Interviewer: The target is a bacterial transposase, or possibly one domain of it: MNEKFIEKLYKAIIKDGIDEYKDLLGNTNLEDATDKYWEKSLDLYKSLTADNREKMLKFAELVMIDTISNIFGVLDGSTSLPEESFECKVSINGNSTENELQDTFLAYVEDIAESQQ

The starting design is a 93-residue minibinder: GFKELEDYFERNKFRAFLQFRLVKKGEDDKEKAKKLIEIQMERFEKRAKRLFEKFVEKNNLEDDEEVKEKFEKLLKKFMKLLEEKKKELFKND

Predicted complex (target, then binder):
Amino acid sequence: MNEKFIEKLYKAIIKDGIDEYKDLLGNTNLEDATDKYWEKSLDLYKSLTADNREKMLKFAELVMIDTISNIFGVLDGSTSLPEESFECKVSINGNSTENELQDTFLAYVEDIAESQQ
Amino acid sequence: GFKELEDYFERNKFRAFLQFRLVKKGEDDKEKAKKLIEIQMERFEKRAKRLFEKFVEKNNLEDDEEVKEKFEKLLKKFMKLLEEKKKELFKND
């Protein structure tokens, strides 16, 4: 249950998300960028060698993984937010996740890394 | 090989340090923060053991005592680094 949810979430948001950013960065002309922050990111990406583009995307993937992991940590009560207490209880399809979302997510990330050797 | 296990522990060291800093920054109650970090340390240890079991099964190393001893040394070093980081974060407490 938690494991299947995590698997689907990882694919939909992290794997497919990185592919979407790669397509946008690779296929958008600087002349067509209308947002200045997006324009700067595109300019940086296009200034890089092919190898460094791949490193940039790998770093972005790492940031996505750790950001999602820490969101789960807050929802699980493994991390607190400053100044105010929030008690979160997460259920999936009516079943408690038992505050194990972060641990389940990181275990899945490790399984993916292991299988790709 | 052992390089994969070493890389695993190096990645998880930095991940744990980030998580510990977030707990310390987000939790004003020092004793609660320490307990949360200790729980995170237990989870890192559990996941490392789970990964090692899968590594052993995948490579048919169930009877290789040398591999087990090297993993235990790496895990002990890793847990010591996490304990040292925890103490560092609360040094002025």
């Amino acid at each position: 249950m938690n494991e299947k949810f995590i698997e689907k979430l990882y694919k939909a948001i992290i794997k497919d998300g990185i592919d979407e950013y790669k397509d946008l960065l690779g296929n958008t002309n600087l002349e067509d960028a209308t947002d200045k922050y997006w324009e700067k990111s595109l300019d940086l990406y296009k200034s890089l060698t092919a190898d460094n583009r791949e490193k940039m995307l790998k770093f972005a993937e790492l940031v996505m993984i750790d950001t999602i992991s820490n969101i789960f940590g807050v929802l699980d009560g493994s991390t607190s937010l400053p100044e105010e207490s929030f008690e979160c209880k997460v259920s999936i399809n009516g079943n408690s996740t038992e505050n194990e979302l972060q641990d389940t997510f990181l275990a899945y990330v490790e399984d993916i890394a292991e299988s790709q050797q | 090989g052992f390089k994969e296990l070493e890389d695993y522990f190096e990645r998880n060291k930095f991940r744990a340090f980030l998580q510990f800093r977030l707990v310390k920054k987000g939790e004003d109650d020092k004793e609660k923060a320490k307990k949360l970090i200790e729980i995170q340390m237990e989870r890192f240890e559990k996941r490392a053991k789970r990964l090692f079991e899968k590594f052993v099964e995948k490579n048919n190393l169930e009877d290789d005592e040398e591999v087990k001893e090297k993993f235990e040394k790496l895990l002990k070093k890793f847990m010591k680094l996490l304990e040292e980081k925890k103490k560092e974060l609360f040094k002025n407490d």

Where do they meet?

Designer: The binder's first two helices face a largely acidic surface. The target's helices supply Asp66, Asn70, Gln102, Asp103, Leu106, Glu110, Asp111 and Glu114, and its loops add Ser78, Thr79, Ser80 and Gln117. All structures and outcomes here come from computation, not experiment.

Interviewer: Each mutant alters the running best binder, initially the starting design. What does Glu4Arg/Gln19Met do? In helix 1, Glu4 rests against the target's Gln117, and Gln19 grazes its Ser69, Asn70, Gln102 and Leu106.

Designer: It is predicted to strengthen binding and becomes the running best. Arg4 keeps the Gln117 contact and adds a salt bridge to the target's Glu114, while Met19 settles against Leu106. Charge pairing and hydrophobic packing could both contribute.

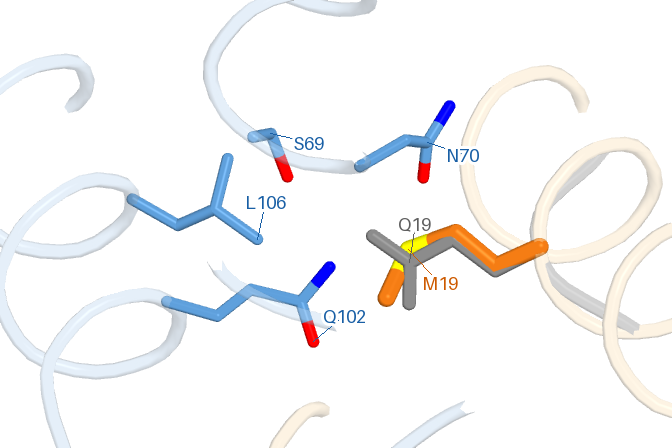
Gln19Met near the target's Ser69, Asn70, Gln102 and Leu106, with the old side chain gray, the new one orange and target residues blue. The close-ups each come from a single predicted structure, whose polar contacts are dashed; the text counts only contacts that most of the models share.

Interviewer: And Leu36Tyr/Gln40Lys, in helix 2? Leu36 lies against the target's Ser78, and Gln40 now hydrogen-bonds to its Gln102.

Designer: The pair is expected to enhance affinity, so both carry forward. Tyr36 stays against Ser78, while Lys40 hydrogen-bonds to the target's Ser78, Thr79 and Gln102. Its long, amine-tipped chain seems suited to linking loop and helix, though Tyr36 may share the credit.

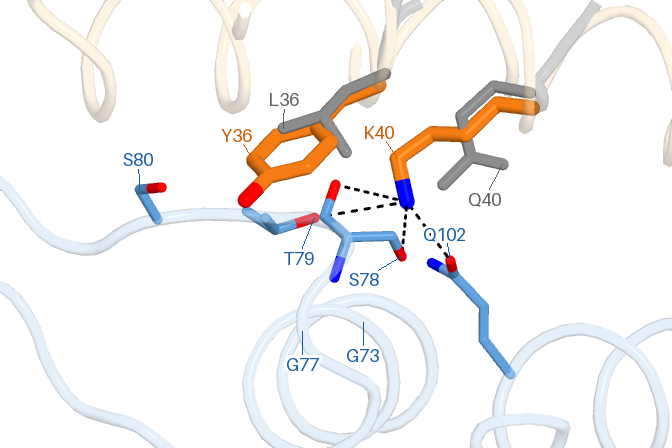
Gln40Lys and Leu36Tyr beside the target's Ser78, Thr79, Ser80 and Gln102.

Interviewer: Arg4Glu/Lys40Arg changes the partner of the target's Glu114 and that hydrogen-bonding lysine. What happens?

Designer: Predicted binding weakens sharply, and no reliable bound structure emerges. Glu4 would face a like charge, but the starting design tolerates that, which suggests arginine's broader tip may fit poorly at position 40.

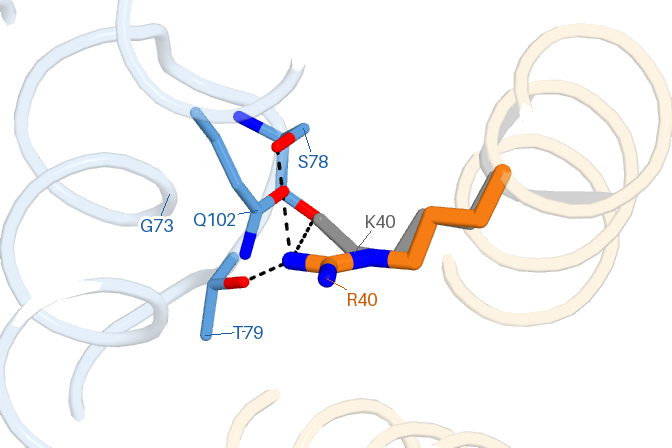
Lys40Arg near the target's Gly73, Ser78, Thr79 and Gln102.

Interviewer: What about Asn12Asp/Leu22Val/Lys40Ser/Arg43Phe? Besides Lys40, this replaces Asn12, which brushes the target's Glu110; Leu22, against its Asn70; and Arg43, which contacts its Asn99 backbone and Asp103.

Designer: It is expected to reduce affinity greatly, with the binder's placement uncertain. Serine is probably too short for Lys40's bonds, and Asp12 brings negative charge toward an acid, but the four effects cannot be separated.

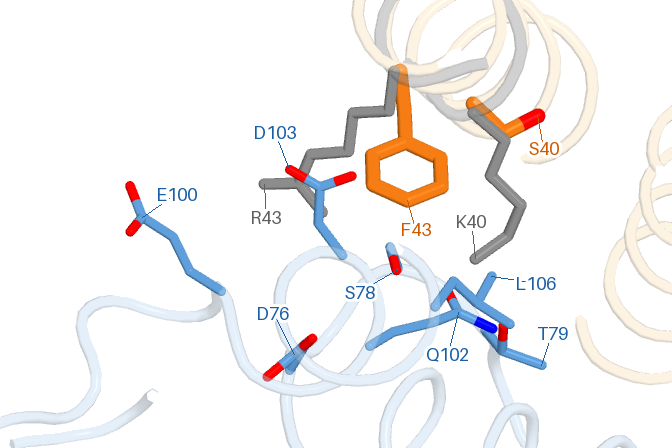
Lys40Ser and Arg43Phe laid onto the earlier design's pose, near the target's Ser78, Thr79, Gln102 and Asp103.

Interviewer: Arg43Gly/Leu51Arg removes that same arginine and replaces a helix 2 leucine lying just within reach of the target's Glu110, Asp111 and Glu114.

Designer: Binding is predicted to strengthen, making this the running best. Gly43 gives up most contact, but Arg51 lies against Glu110 and forms a salt bridge with Asp111, while the binder's Lys54 loses its own bridge there. A cation plausibly suits this acidic cluster better than leucine does.

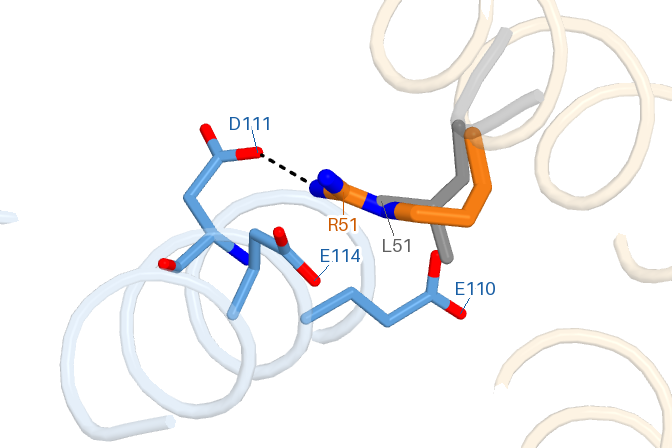
Leu51Arg beside the target's Glu110, Asp111 and Glu114.

Interviewer: How does Met19Ala/Gly26Ser/Glu27Ser/Gly43Pro fare? Met19 now leans on the target's Gln102, and Glu27, in a binder loop, hydrogen-bonds to its Ser80. Gly26 skims that target loop, and Gly43 skims Asp103.

Designer: The model predicts much weaker binding and cannot place the binder with confidence. Shortening residues 19 and 27 probably costs their contacts, and proline may distort helix 2.

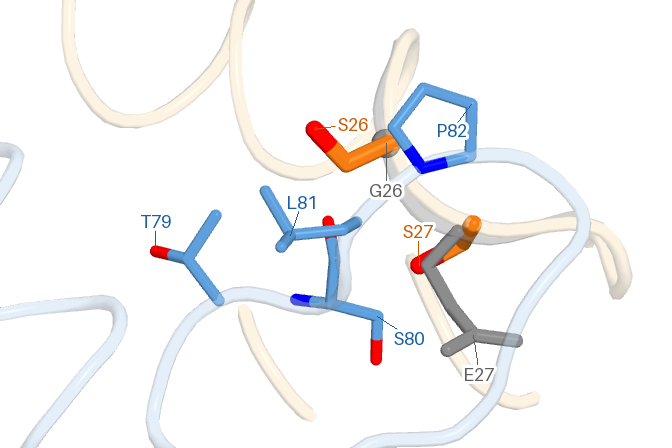
Gly26Ser and Glu27Ser by the target's Thr79, Ser80, Leu81 and Pro82.

Interviewer: Consider Arg4Tyr/Leu18Tyr/Arg50Lys/Arg51Lys. Arg4 pairs with the target's Glu114, Leu18 rests on its Asp66, and Arg50 and Arg51 both bridge to its Asp111.

Designer: Expected affinity falls. The tyrosines lie against the target's Gln117 and Asp66, and Lys51 bridges to Asp111 and Glu114. However, position 4 loses its salt bridge and Lys50 has no lasting contact, which may outweigh the gains.

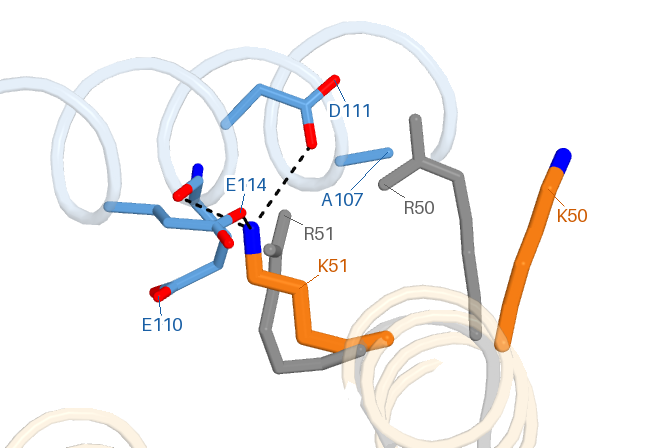
Arg51Lys and Arg50Lys near the target's Ala107, Glu110, Asp111 and Glu114.

Interviewer: And Tyr8Lys/Arg47Asn? Tyr8 hydrogen-bonds to the target's Glu110. Arg47, in helix 2, bridges its Asp103 and Glu110 while lying across Leu106 and Ala107.

Designer: This is predicted to weaken binding severely. Lys8 hardly reaches Glu110, and Asn47 manages only a bond to the Asp103 backbone and contact with Ala107. Asparagine lacks arginine's reach and charge, and Lys8 suggests that a positive charge helps little unless it meets its partner.

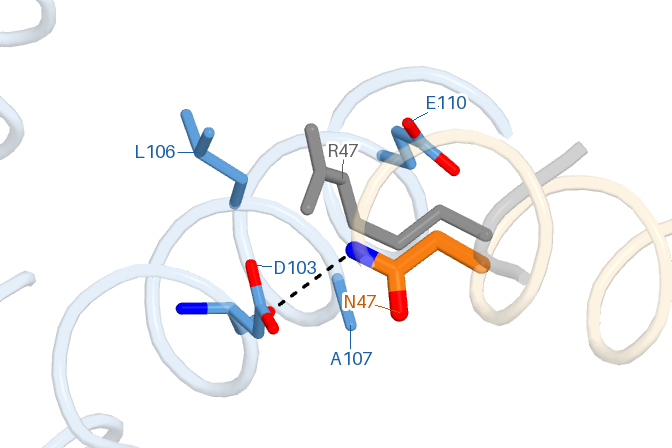
Arg47Asn beside the target's Asp103, Leu106, Ala107 and Glu110.

Interviewer: In Leu18Arg/Ile39Lys, the old leucine sits against the target's Asp66, and the isoleucine only brushes its Ser78. What is the result?

Designer: The mutant is expected to reduce affinity. Arg18 does form a salt bridge with Asp66, while Lys39 stays marginal at Ser78. The contacts don't explain the decline.

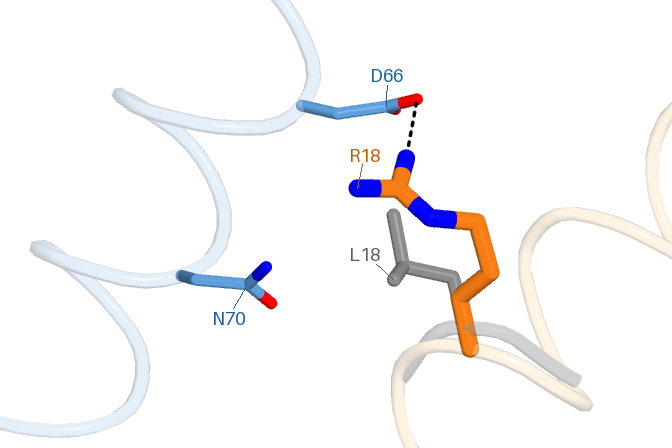
Leu18Arg near the target's Asp66 and Asn70.

Interviewer: Take Arg11Asn/Arg15Leu/Met19Thr/Glu27Tyr. Arg11 has no regular partner, Arg15 pairs with the target's Asp66 and touches its Leu106, Met19 meets Gln102, and Glu27 binds Ser80.

Designer: Predicted binding is far weaker, with no dependable arrangement of the complex. Leucine cannot form Arg15's salt bridge, and removing two positive charges probably hurts against this surface, though the other substitutions may matter too.

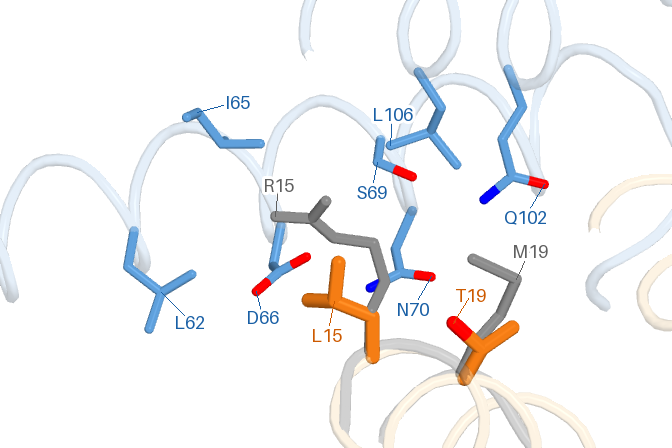
Arg15Leu and Met19Thr laid onto the earlier design's pose, near the target's Asp66, Asn70, Gln102 and Leu106.

Interviewer: What of Leu18Arg/Leu22Val/Lys25Arg/Lys87Glu? The leucines touch the target's Asp66 and Asn70 respectively, Lys25 grazes its Pro82, and Lys87, in the binder's third helix, has no steady contact.

Designer: Together they are expected to enhance affinity, and they join the running best. Arg18 bridges to Asp66, Val22 keeps the Asn70 contact, and the binder's Ile39 now meets the target's Ser78. Arg25 and Glu87 add no contacts. The bridge may help, but Leu18Arg and Leu22Val each also appear in an earlier, poorer mutant, so context seems to matter.

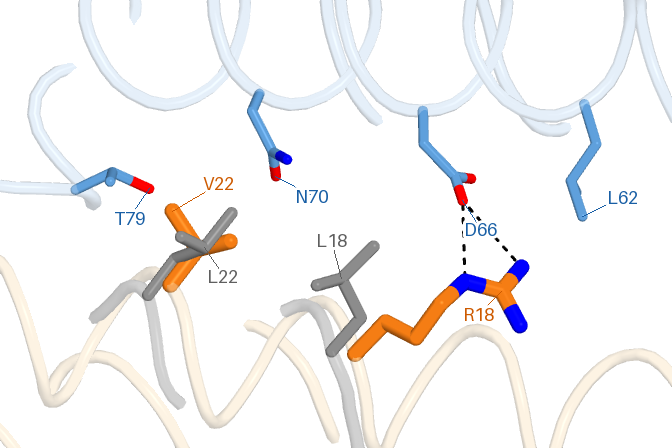
Leu18Arg and Leu22Val by the target's Leu62, Asp66, Asn70 and Thr79.

Interviewer: Arg15His/Val22Ser replaces one partner of the target's Asp66 and the valine against its Asn70. How does that go?

Designer: It is predicted to weaken binding. His15 touches the target's Leu106 but forms no salt bridge, and Ser22 hydrogen-bonds to Asn70. That bond apparently cannot make up for the lost charge pairing and packing.

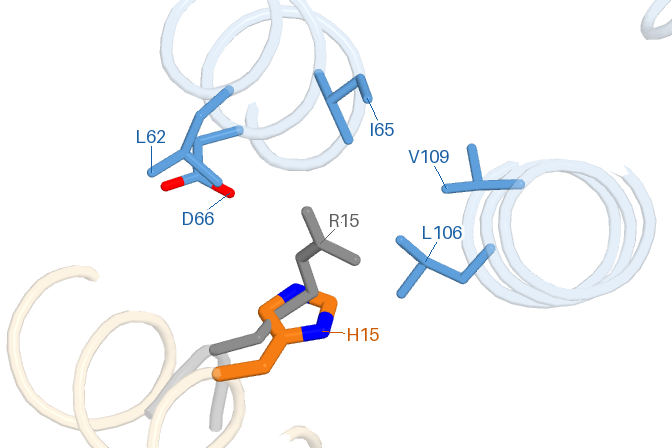
Arg15His near the target's Leu62, Asp66, Leu106 and Val109.

Interviewer: And Arg4Gln/Arg11Asp/Tyr36Ser/Lys54Leu? Arg4 binds the target's Glu114 and Gln117, and Tyr36 covers its Ser78 and Thr79. Arg11 and Lys54 have only glancing contact with Gln117 and Asp111 respectively.

Designer: Affinity is expected to drop. Gln4 and Asp11 find no steady partner, and Ser36 and Leu54 scarcely meet the target. Less packing on the loop and a more negative binder are both plausible causes.

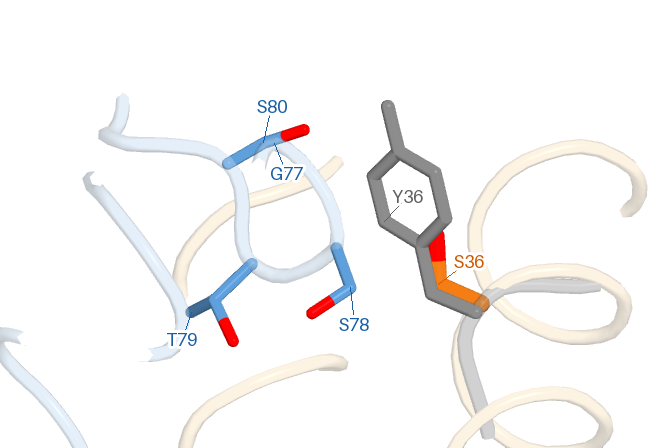
Tyr36Ser beside the target's Gly77, Ser78, Thr79 and Ser80.

Interviewer: What about Arg11Ala/Val22Met/Gly43Leu/Arg50Tyr? Arg11 and Gly43 sit at the edge of the target's Gln117 and Asp103, Val22 touches its Asn70, and Arg50 bridges to Asp111.

Designer: A large loss of affinity is predicted. Met22 reaches both Asn70 and the target's Thr79, and Leu43 lies against Asp103, but Ala11 and Tyr50 hold nothing. Arg50's bridge goes, as does the one from the binder's Arg4 to Glu114. Extra nonpolar contact seems a poor trade for salt bridges here.

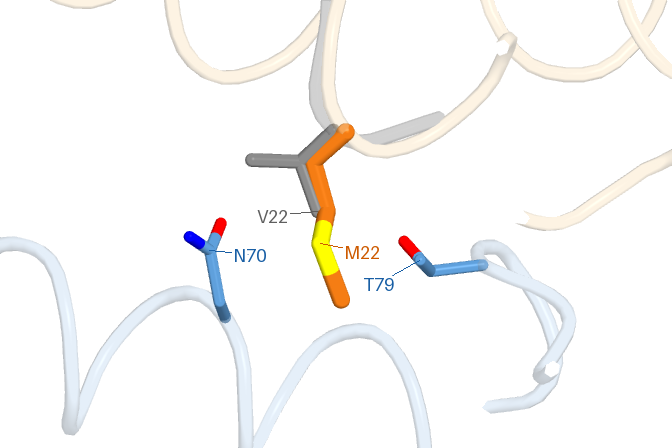
Val22Met near the target's Asn70 and Thr79.

Interviewer: Arg4Lys/Arg11His/Tyr36Arg/Lys40Arg alters both arginines near the target's Gln117, the tyrosine over its Ser78 and Thr79, and the lysine linking that loop to Gln102.

Designer: That is expected to reduce affinity drastically, and the model finds no convincing way for the two to meet. Every mutant replacing Lys40 has this result, suggesting a specific fit, although none changes it alone.

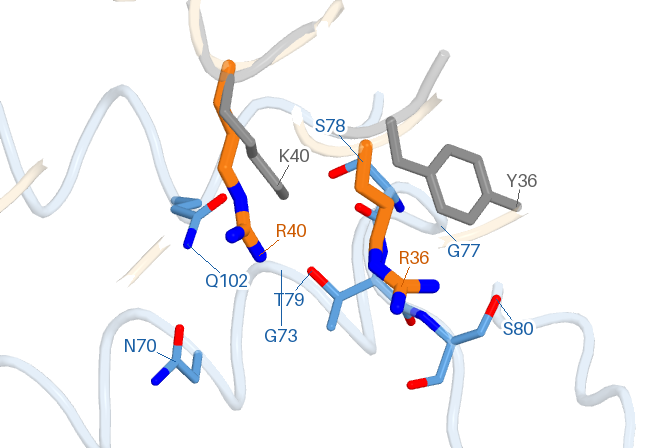
Lys40Arg and Tyr36Arg laid onto the earlier design's pose, near the target's Ser78, Thr79, Ser80 and Gln102.

Interviewer: Tyr8Trp/Arg47Lys keeps an aromatic and a cation. Tyr8 hydrogen-bonds to the target's Glu110, and Arg47 spans its Asp103 and Glu110. What follows?

Designer: Weaker binding is predicted. Trp8 rests on Glu110 without the hydrogen bond, and Lys47 keeps its bridge to Asp103 but loses Glu110. Although the binder's Arg11 and Asn12 pick up that acid, tyrosine's hydroxyl and arginine's forked tip probably serve it better.

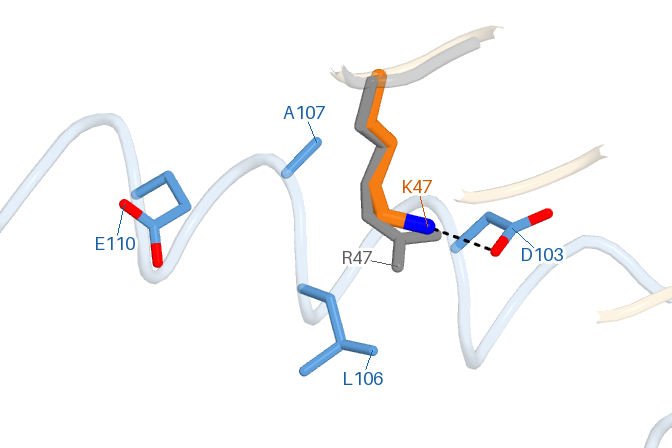
Arg47Lys beside the target's Asp103, Leu106, Ala107 and Glu110.

Interviewer: And Asp7Asn/Lys85Met, in the binder's first and third helices? Neither old residue consistently touches the target.

Designer: Expected affinity is essentially unchanged, and the running best stays. Neither new residue engages the target. Contacts elsewhere shuffle, with the binder's Arg15 moving from the target's Asp66 to Glu110, but with no apparent net effect.

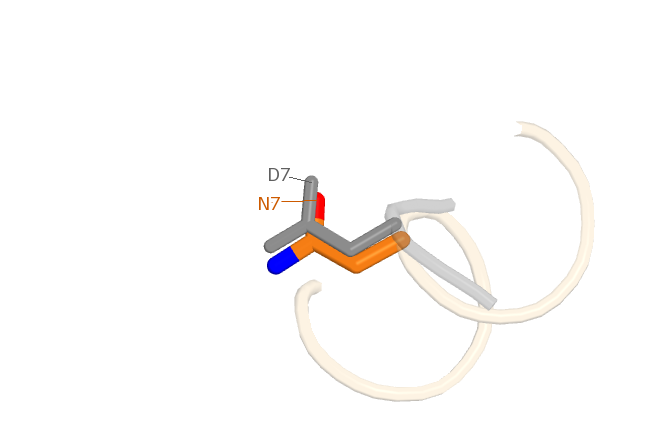
Asp7Asn, with no target residue close enough to draw.

Interviewer: What does Glu38Asp/Glu42Lys do? Both glutamates are in helix 2, without regular target partners.

Designer: Predicted binding stays about the same, so the pair is not kept. The new residues also make no contact, suggesting that added positive charge does little away from the interface.

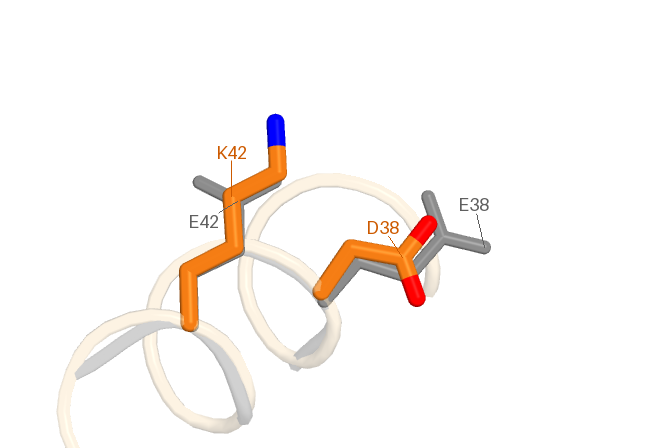
Glu38Asp and Glu42Lys, with no target residue close enough to draw.

Interviewer: Which design comes out best overall?

Designer: The one carrying Glu4Arg/Leu18Arg/Gln19Met/Leu22Val/Lys25Arg/Leu36Tyr/Gln40Lys/Arg43Gly/Leu51Arg/Lys87Glu. It is predicted to bind far more strongly than the starting design, with a confidently modelled interface.

Its sequence is: GFKRLEDYFERNKFRAFRMFRVVKRGEDDKEKAKKYIEIKMEGFEKRAKRRFEKFVEKNNLEDDEEVKEKFEKLLKKFMKLLEEKKEELFKND

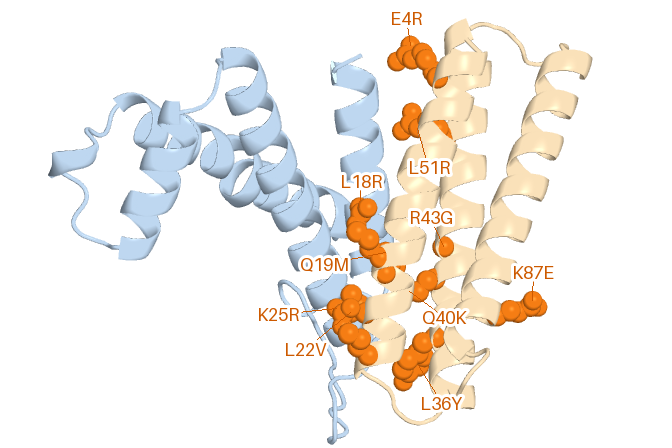
The whole final complex, with the target pale blue, the binder pale orange and side chains that differ from the start as orange spheres.

Interviewer: What does this target want from a binder?

Designer: The predictions favor arginines placed to reach its acids: binder positions 15 and 18 at Asp66, 47 between Asp103 and Glu110, 50 and 51 at Asp111, and 4 at Glu114. They also favor Tyr8 hydrogen-bonding to Glu110.

At the target's Ser78 to Ser80 loop, they favor the binder's Lys40 and Glu27 for hydrogen bonds, with Tyr36 and Ile39 for packing. Moderately sized nonpolar residues, Met19 and Val22, suit the target's Gln102 and Asn70, and binder position 43 can do without a side chain.

They disfavor replacing Lys40, shortening or neutralizing the salt-bridging arginines, and assuming lysine and arginine are interchangeable. Since every mutant combines substitutions, these preferences remain inferences from the predictions.